Mutating a minibinder against a leucine-rich repeat protein, round by round

The target is a leucine-rich repeat protein from Prevotella histicola, possibly one domain of a longer protein.

Target sequence: MSNLEEVWIPSTVKGCGRRMFLGCENLKNVIMLGDTPIGDDTLFNKDTAMRIPTKLCIYVPDKALNTYKKTWMNYKYVDRVHPMSEYHS

Starting binder, a 91-residue minibinder: MRNAVALRFSDGRTVTIESSAITKDRLSISAVRRDGFLELDLSFSADDPDAPVRVSVNGDRIELTSKNSPYRGAPYTIERDGNTIRVRIER

A model of the two together, with the target as the first chain:
């Protein structure tokens, strides 16, 4: 079964492919190191159905928290966003 | 300060994918489940049909290809150190 739990995205990444995490049903943590939000409404979708992993948390830089929440405000995964200071490995 | 994607798996494996020459390029990551395991395909410079590098991660197997053909991209190394695999791609 799927066993990917954590992905770190460096700040130099400027874009993500559509449905980038399709099939990553056990994903627990996505760490976004950049201050500028990337990704669209499809990051966790399968076609027309949303498949946000049950335990998923998305960690973003503390100073960029409001920017991520505003930019992603219409995406269903916005509720999974947390400040980086809350991350525990 | 390297441009690296880091992946951590439930069995304690870690895979990092980095390119020393790509600091501003777009990174695309696609994940596909097949046959009861996760196959990850990471693409660098996905908009260039002659330059794309696909890194396929299937368990501890790492394969680099150029889209649908044998690999023709920049030189690379794969280093294994315990549970860590480091893939470094040069331009």
């Amino acid at each position: 079964m799927s066993n990917l739990e954590e992905v770190w995205i460096p700040s130099t990444v400027k874009g993500c492919g559509r449905r980038m995490f399709l099939g990553c049903e056990n994903l627990k943590n996505v760490i976004m190191l950049g201050d500028t939000p990337i990704g669209d409404d499809t990051l966790f979708n399968k076609d027309t159905a949303m498949r946000i992993p049950t335990k998923l948390c998305i960690y973003v830089p503390d100073k960029a928290l409001n920017t991520y929440k505003k930019t992603w405000m219409n995406y269903k995964y916005v509720d999974r966003v947390h400040p980086m200071s809350e991350y525990h490995s | 300060m390297r441009n690296a994607v880091a992946l951590r798996f439930s069995d304690g494996r870690t895979v990092t994918i980095e390119s020393s020459a790509i600091t501003k390029d777009r990174l695309s990551i696609s994940a596909v489940r097949r046959d009861g395991f996760l196959e990850l395909d990471l693409s660098f410079s996905a908009d260039d049909p002659d330059a794309p590098v696909r890194v396929s991660v299937n368990g501890d197997r790492i394969e680099l290809t150029s889209k649908n053909s044998p690999y023709r991209g920049a030189p690379y190394t794969i280093e294994r150190d315990g549970n860590t695999i480091r893939v470094r791609i040069e331009r």

Every structure and every effect described here was computed by a structure prediction model, and none has been confirmed by experiment.

Round 1 made the mutations D25→R/S30→R, both in the binder's third strand. D25 had only light contact with the target's V13 and K14, and S30 only grazed M20. The double mutant is predicted to bind more weakly, so the starting design remained the working design. R25 now brushed K14, G15 and C16, while R30 still did no more than graze M20. One likely cost is charge: R25 brings a positive side chain close to the target's own positive K14.

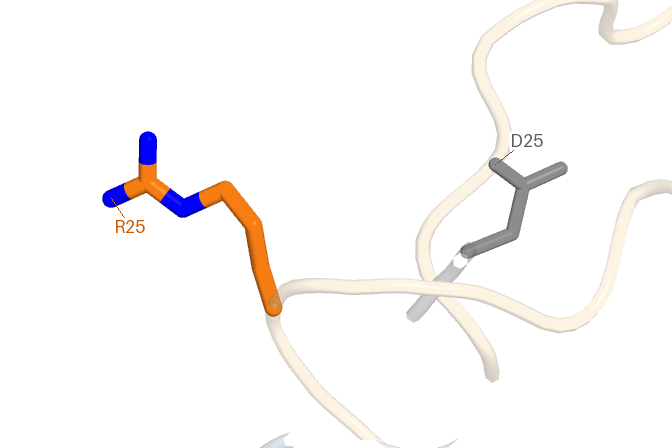
Close-up of D25→R, with the old side chain in gray and the new one in orange; target residues are blue in these views, but none is close enough to be drawn here. Each close-up shows one of several predicted models, with close polar atoms joined by dashes; the description keeps to bonds found in a majority of the models.

Round 2 returned to the starting design and tried F9→V/S10→L. F9, at the end of the first strand, lay against the target's N3 and L4. S10, in the loop that follows, hydrogen-bonded to N3 through both its backbone and its side chain, and also touched E5. Predicted affinity decreases sharply, and the mutations were dropped. The model could not place this variant reliably, so there are no new contacts to read. Perhaps V9 is too small to replace the aromatic ring over L4, but the pair was not separated.

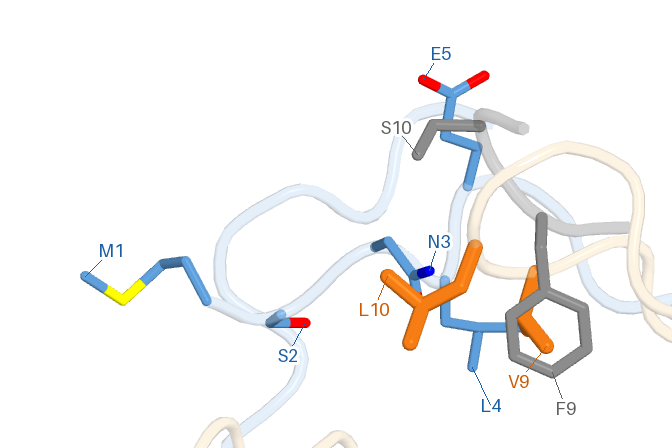
Close-up of S10→L and F9→V, with target residues M1, S2, N3, L4 and E5.

Round 3 came back to positions 25 and 30 with D25→E/S30→L, again on the starting design. The old residues were the same lightly placed pair as in round 1. Predicted binding is probably reduced, though with some doubt, and the working design did not change. E25 gained a backbone-to-backbone hydrogen bond with G15, and L30 lightly touched R19, M20 and L22. Elsewhere, the binder's L40 lost its contact with L4. The local changes look favorable, so the contacts do not clearly explain the result.

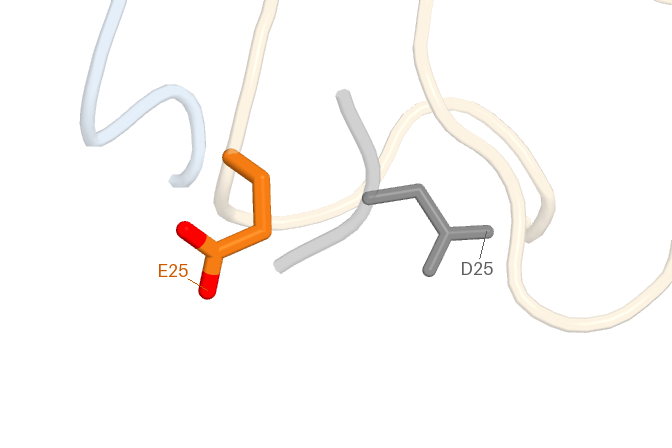
Close-up of D25→E, where no target residue is close enough to be drawn.

Round 4 tested N3→E/R33→H. The binder's N3, in the loop before the first strand, rested against the target's T12, and R33, late in the third strand, lightly touched M1. The pair is predicted to be harmful, and it was not kept. E3 left T12 and only brushed P10, H33 moved to slight contact with N3 and G23, and L40 again came away from L4. The loss of contact at T12 may be part of the cost.

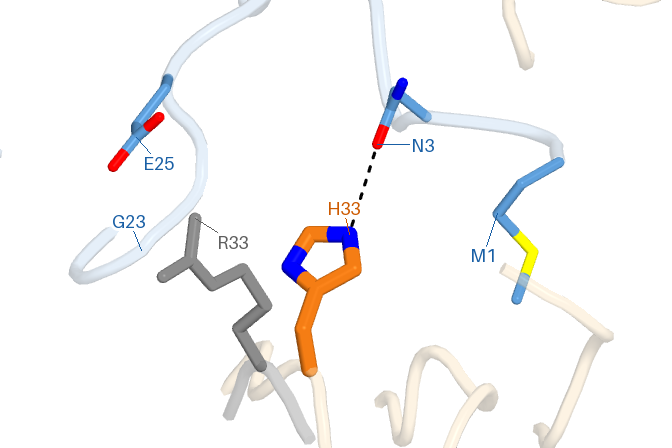
Close-up of R33→H, with target residues M1, N3, G23 and E25.

Round 5 tried F9→M/R26→L. F9 covered N3 and L4 as before, while R26, in the third strand, lay against G15 and its side chain hydrogen-bonded to the backbone of C16. Predicted binding is essentially unchanged, and the working design stayed as it was. M9 reached S2, N3 and L4. L26 gave up the C16 bond but sat against V13 and formed a backbone-to-backbone bond with K14, while neighboring L27 lost its own contact with V13. The likely reading is an even trade, with both new side chains still able to make nonpolar contact.

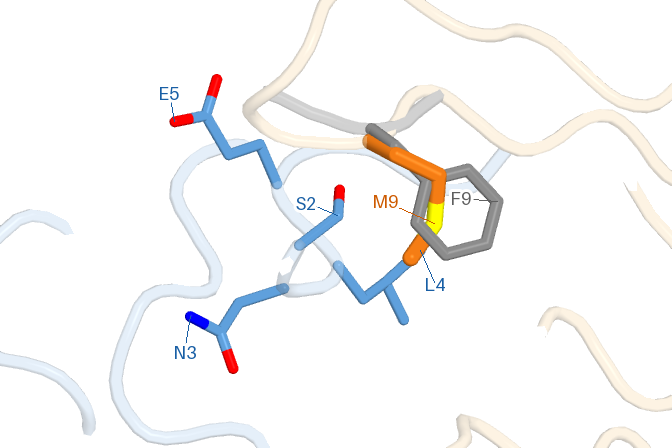
Close-up of F9→M, with target residues S2, N3, L4 and E5.

Round 6 made R13→Y/L40→I. R13, in the second strand, had no lasting contact with the target, whereas L40, in the fourth strand, touched L4. The variant is predicted to bind more weakly and was set aside. Y13 still made no contact, and I40 lost L4, although A31 picked up a contact there. Losing L40's contact may have mattered, but A31's gain leaves the explanation incomplete.

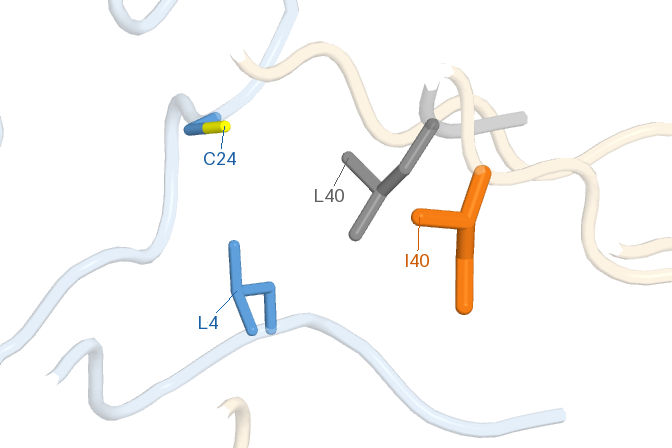
Close-up of L40→I, with target residues L4 and C24.

Round 7 combined V5→M/F9→Q/S10→A. V5, in the first strand, sat against P10; F9 covered N3 and L4; S10 held N3 by hydrogen bonds and touched E5. Predicted affinity decreases by a large margin, and the working design stood. The model again gave no dependable placement, so the new contacts are unknown. A polar Q9 is probably a poor match for L4, though three mutations changed together.

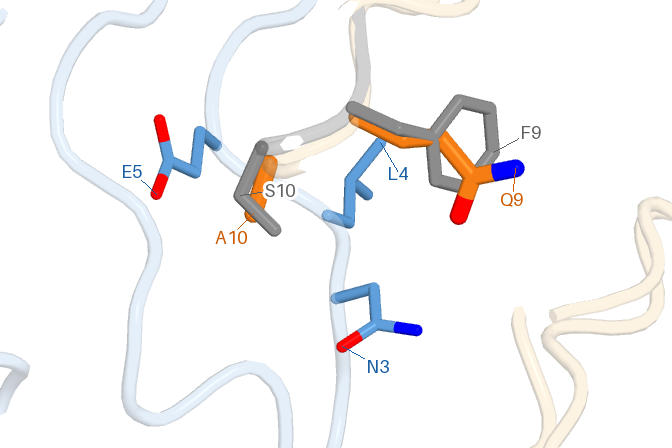
Close-up of S10→A and F9→Q, with target residues N3, L4 and E5.

Round 8 tried L7→K/F9→I. L7, in the middle of the first strand, lay against the target's L4 and V7, next to F9's site on N3 and L4. This pair is predicted to be severely harmful, and it was discarded. Once more the binder could not be placed with confidence. A plausible reason is that K7 puts a charge against two nonpolar side chains, but F9→I may share the blame.

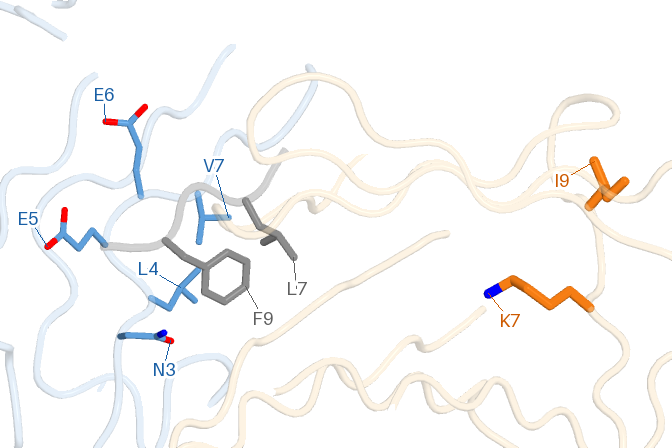
Close-up of F9→I and L7→K, with target residues N3, L4, E5, E6 and V7.

Round 9 put large aromatics into the third strand with L27→Y/A31→W. L27 touched V13, and the small A31 only skimmed L22 and C24. Predicted binding is greatly reduced, so neither mutation was carried forward. Yet the contacts grew: Y27 met T12 and V13 and gained a backbone-to-backbone bond with K14, while W31 covered L4, M20, F21 and C24 and bonded to the backbone of M20. The binder also shifted on the target, and S10's side-chain bond to N3 and L40's contact with L4 were lost. The added bulk may have forced that shift.

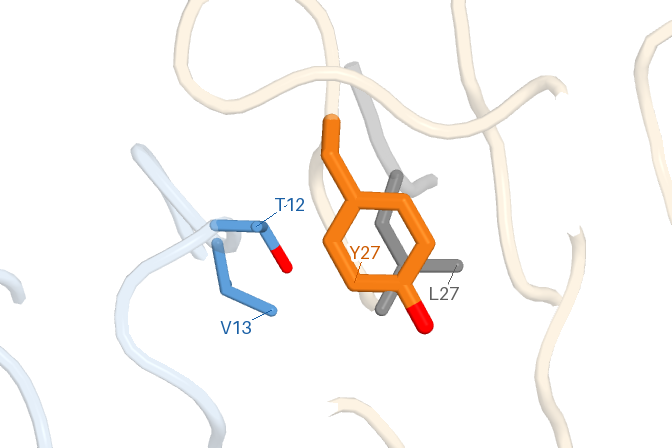
Close-up of L27→Y, with target residues T12 and V13.

Round 10 made L7→F/D25→T. L7 sat on L4 and V7, and D25 only brushed V13 and K14. This variant is predicted to bind more tightly, and it became the working design. F7 kept the same two neighbors, and T25 formed a backbone-to-backbone bond with G15. I22 and K24 gained backbone bonds to T12, and A31 now touched L4 while L40 let go of it. F7's larger nonpolar surface probably suits L4 and V7, but the two mutations cannot be credited separately.

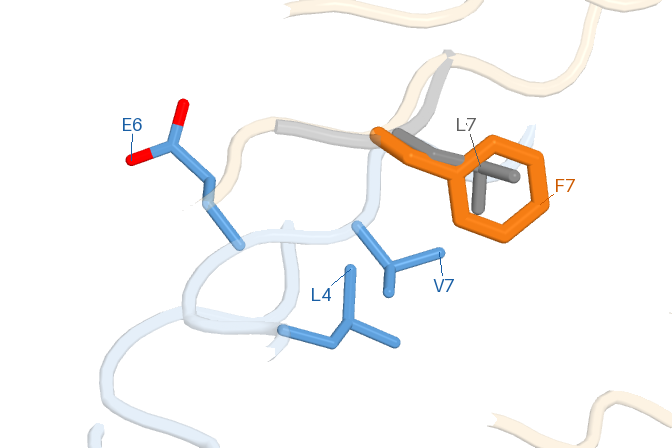
Close-up of L7→F, with target residues L4, E6 and V7.

Round 11 built on that design with A6→R/R33→K. A6, in the first strand, paired backbone to backbone with W8 and touched its side chain; R33 lay against M1. The pair is predicted to be harmless, with no real gain, so the working design was kept. R6 preserved both contacts with W8, and K33 stayed on M1 while adding a hydrogen bond to N3. Little was lost at either site, which fits the flat result.

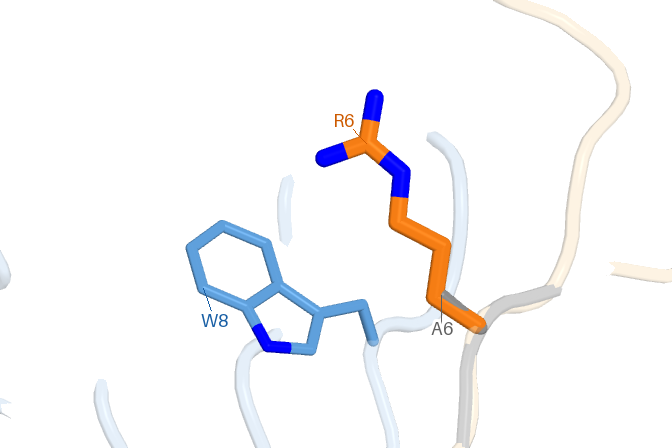
Close-up of A6→R, with target residue W8.

Round 12 changed three first-strand residues, A6→E/R8→H/F9→Y. A6 held W8, F9 covered N3 and L4, and R8 formed backbone bonds and salt bridges with the acidic E5 and E6. Predicted binding is reduced, and the working design remained. E6 and Y9 on the binder kept their predecessors' contacts, and H8 kept the backbone bonds but not the salt bridges. Losing that charge pairing is the likeliest cost, although the three mutations were not tested apart.

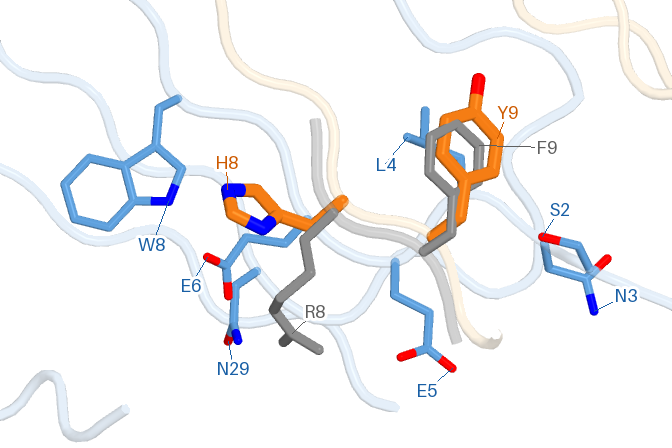
Close-up of R8→H and F9→Y, with target residues S2, N3, L4, E5, E6, W8 and N29.

Round 13 tried F7→W/T25→S/L38→Y. F7 covered L4 and V7, T25 was bonded through its backbone to G15, and L38, in the fourth strand, merely skimmed S2. The trio is predicted to bind far more weakly and was rejected. W7 still met L4 and V7, and Y38 gained contact with L4 and a bond to its backbone. But S25 lost the G15 bond, K24 lost its bond to T12, and A31 left L4. The larger W7 may fit less well, but the trio hides which change did the harm.

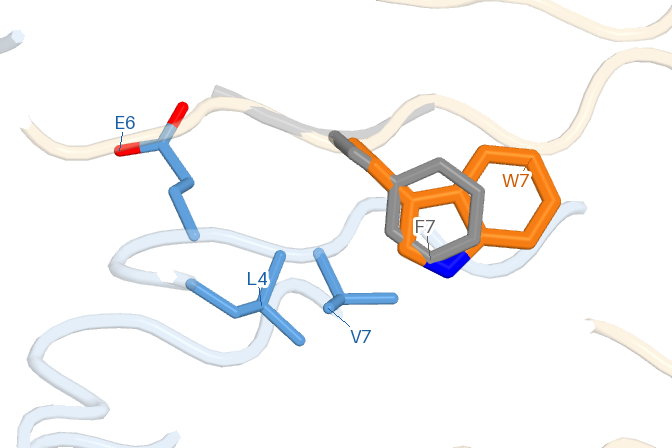
Close-up of F7→W, with target residues L4, E6 and V7.

Round 14 made R13→D/R26→I. R13 was still clear of the target, while R26 lay against G15 and C16. Predicted affinity increases, and this variant became the working design. D13 also made no contact. I26 settled against I9, V13 and M20 and formed backbone-to-backbone bonds with G15 and G17, while K24 exchanged its T12 bond for bonds to K14 and G15. A nonpolar side chain probably suits this patch better than a charged one, though R13→D may also have contributed in a way the contacts do not show.

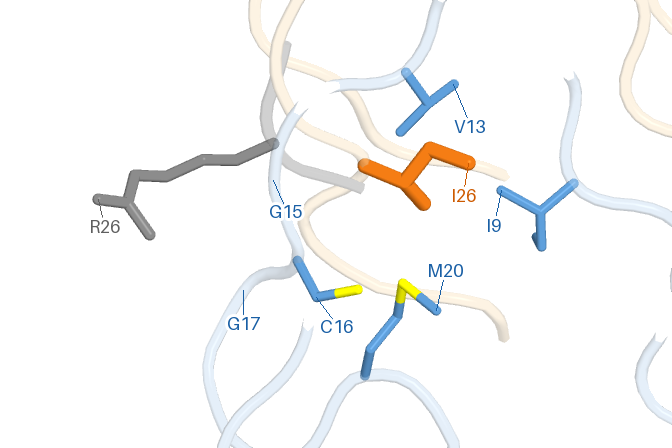
Close-up of R26→I, with target residues I9, V13, G15, C16, G17 and M20.

Round 15 tested K24→R/L27→Y/L38→M. K24 was bonded through its backbone to K14 and G15, L27 lightly touched G17, R18 and M20, and L38 grazed N3. The variant is predicted to be harmful and went no further. R24 kept only light contacts and lost both backbone bonds, Y27 lay against G17, and M38 touched nothing. A31 and R33 also lost backbone bonds, to S2 and M1. This wider loosening of the third strand probably explains the drop, whichever mutation began it.

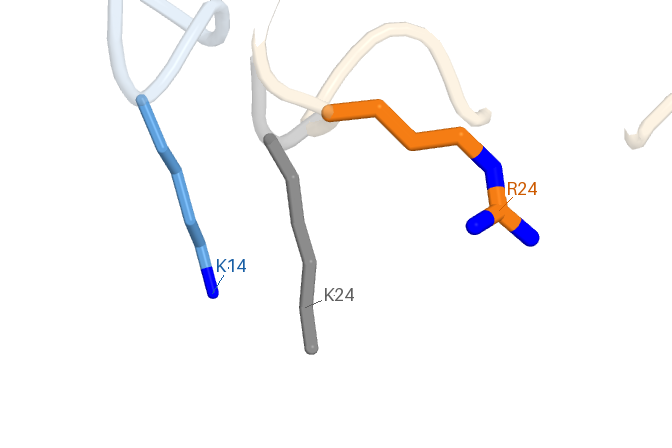
Close-up of K24→R, with target residue K14.

Round 16 tried F7→W/F9→M/L27→V. F7 covered L4 and V7, F9 covered N3 and L4, and L27 had its light contacts with G17, R18 and M20. Predicted binding is much reduced, and the working design held. W7 kept L4 but lost V7, M9 kept N3 but lost L4, and V27 only skimmed G17 and M20. S10 gained a hydrogen bond to N3. The thinner nonpolar contact around L4 and V7 is the likely reason.

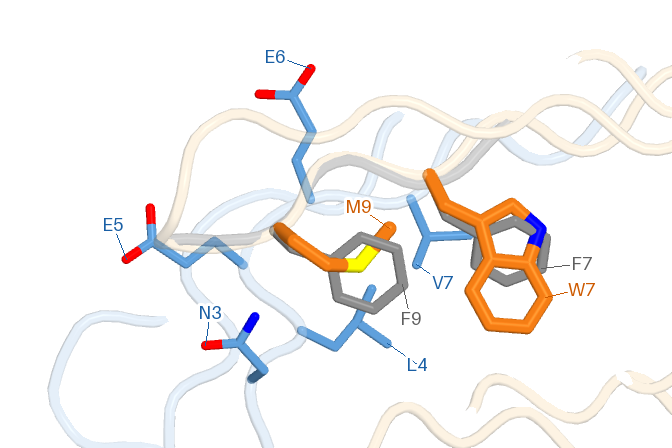
Close-up of F9→M and F7→W, with target residues N3, L4, E5, E6 and V7.

Round 17 turned to the margins with M1→F/V32→E. M1, at the start of the chain, brushed W8 and P10, and V32, in the third strand, brushed the target's M1. Predicted binding is unchanged, so the mutations were not adopted. F1 lightly touched W8 and L33, and E32 still only grazed M1. With such slight contacts before and after, a small effect is unsurprising.

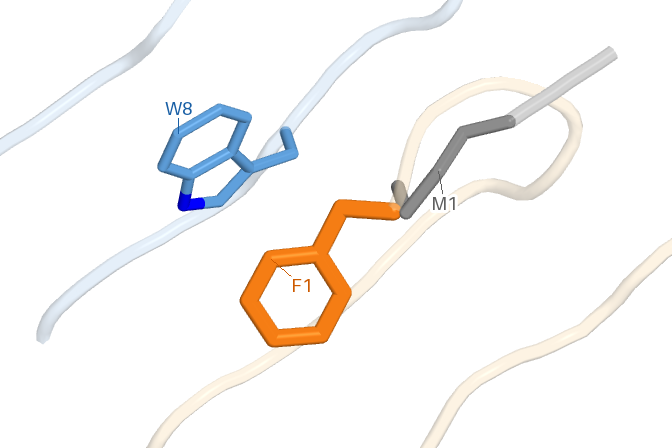
Close-up of M1→F, with target residue W8.

Round 18 made K24→I/S28→R/L38→T. K24 had its backbone bonds to K14 and G15, S28, also in the third strand, just reached M20, and L38 skimmed N3. The trio is predicted to be helpful, and it replaced the working design. I24 rested on V13 with backbone bonds to T12 and K14, R28 lay against M20 and L22 and bonded to the backbone of R19, and T38 hydrogen-bonded to N3. All three sites gained contacts, which may explain the improvement, but no single mutation can claim it.

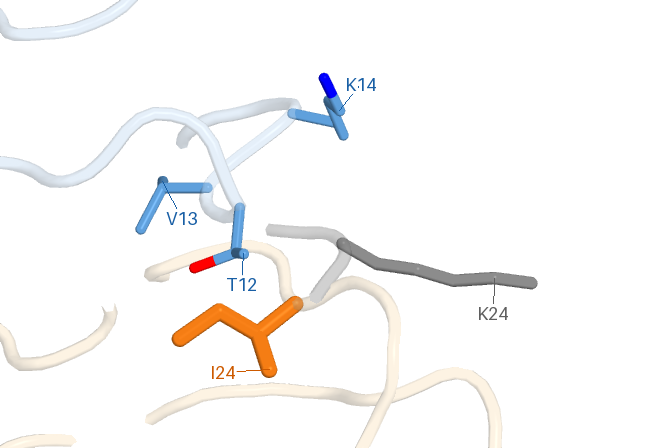
Close-up of K24→I, with target residues T12, V13 and K14.

The design from round 18 is the best of the series, and it is predicted to bind far more tightly than the starting binder.

Final binder: MRNAVAFRFSDGDTVTIESSAITITILRISAVRRDGFTELDLSFSADDPDAPVRVSVNGDRIELTSKNSPYRGAPYTIERDGNTIRVRIER

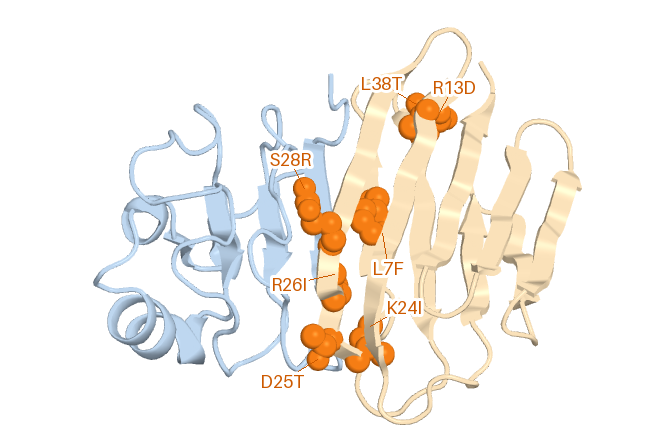
The whole final complex, with the target in pale blue, the binder in pale orange, and the side chains that differ from the start as orange spheres.

What does this target want from a binder? The predictions favor two strands working together. In the first, position 7 needs a nonpolar side chain facing L4 and V7. F came with a gain, while K and W appeared only in variants that fared much worse. Position 9 is best left as F, over N3 and L4: V, I and Q all came with large losses, Y with a plain one, and M was tolerated once but not alongside F7→W. R8 is worth keeping for its charge pairing with E5 and E6. Position 6 tolerated R, which kept the contacts with W8. S10 bonds to N3, and both variants that replaced it did badly, though F9 changed each time.

In the third strand, the predictions favor I at positions 24 and 26, where it meets V13 and, from 26, M20 as well. T is the best choice seen at position 25; R, E and S all came with losses, the one for E uncertain. R at 28 and, in the fourth strand, T at 38 arrived together with I24, so their separate value is unknown. L27 is best left alone, since Y and V came only with losses, and the one attempt to enlarge A31, to W, accompanied a shifted pose and a large drop.

The things to avoid, then, are charge against L4 and V7, loss of the positive charge facing E5 and E6, and extra bulk where the fit is already close. More contacts did not always mean a better prediction, as round 9 showed. Because most mutations were tested in groups, each of these preferences is a starting point for single-mutation tests.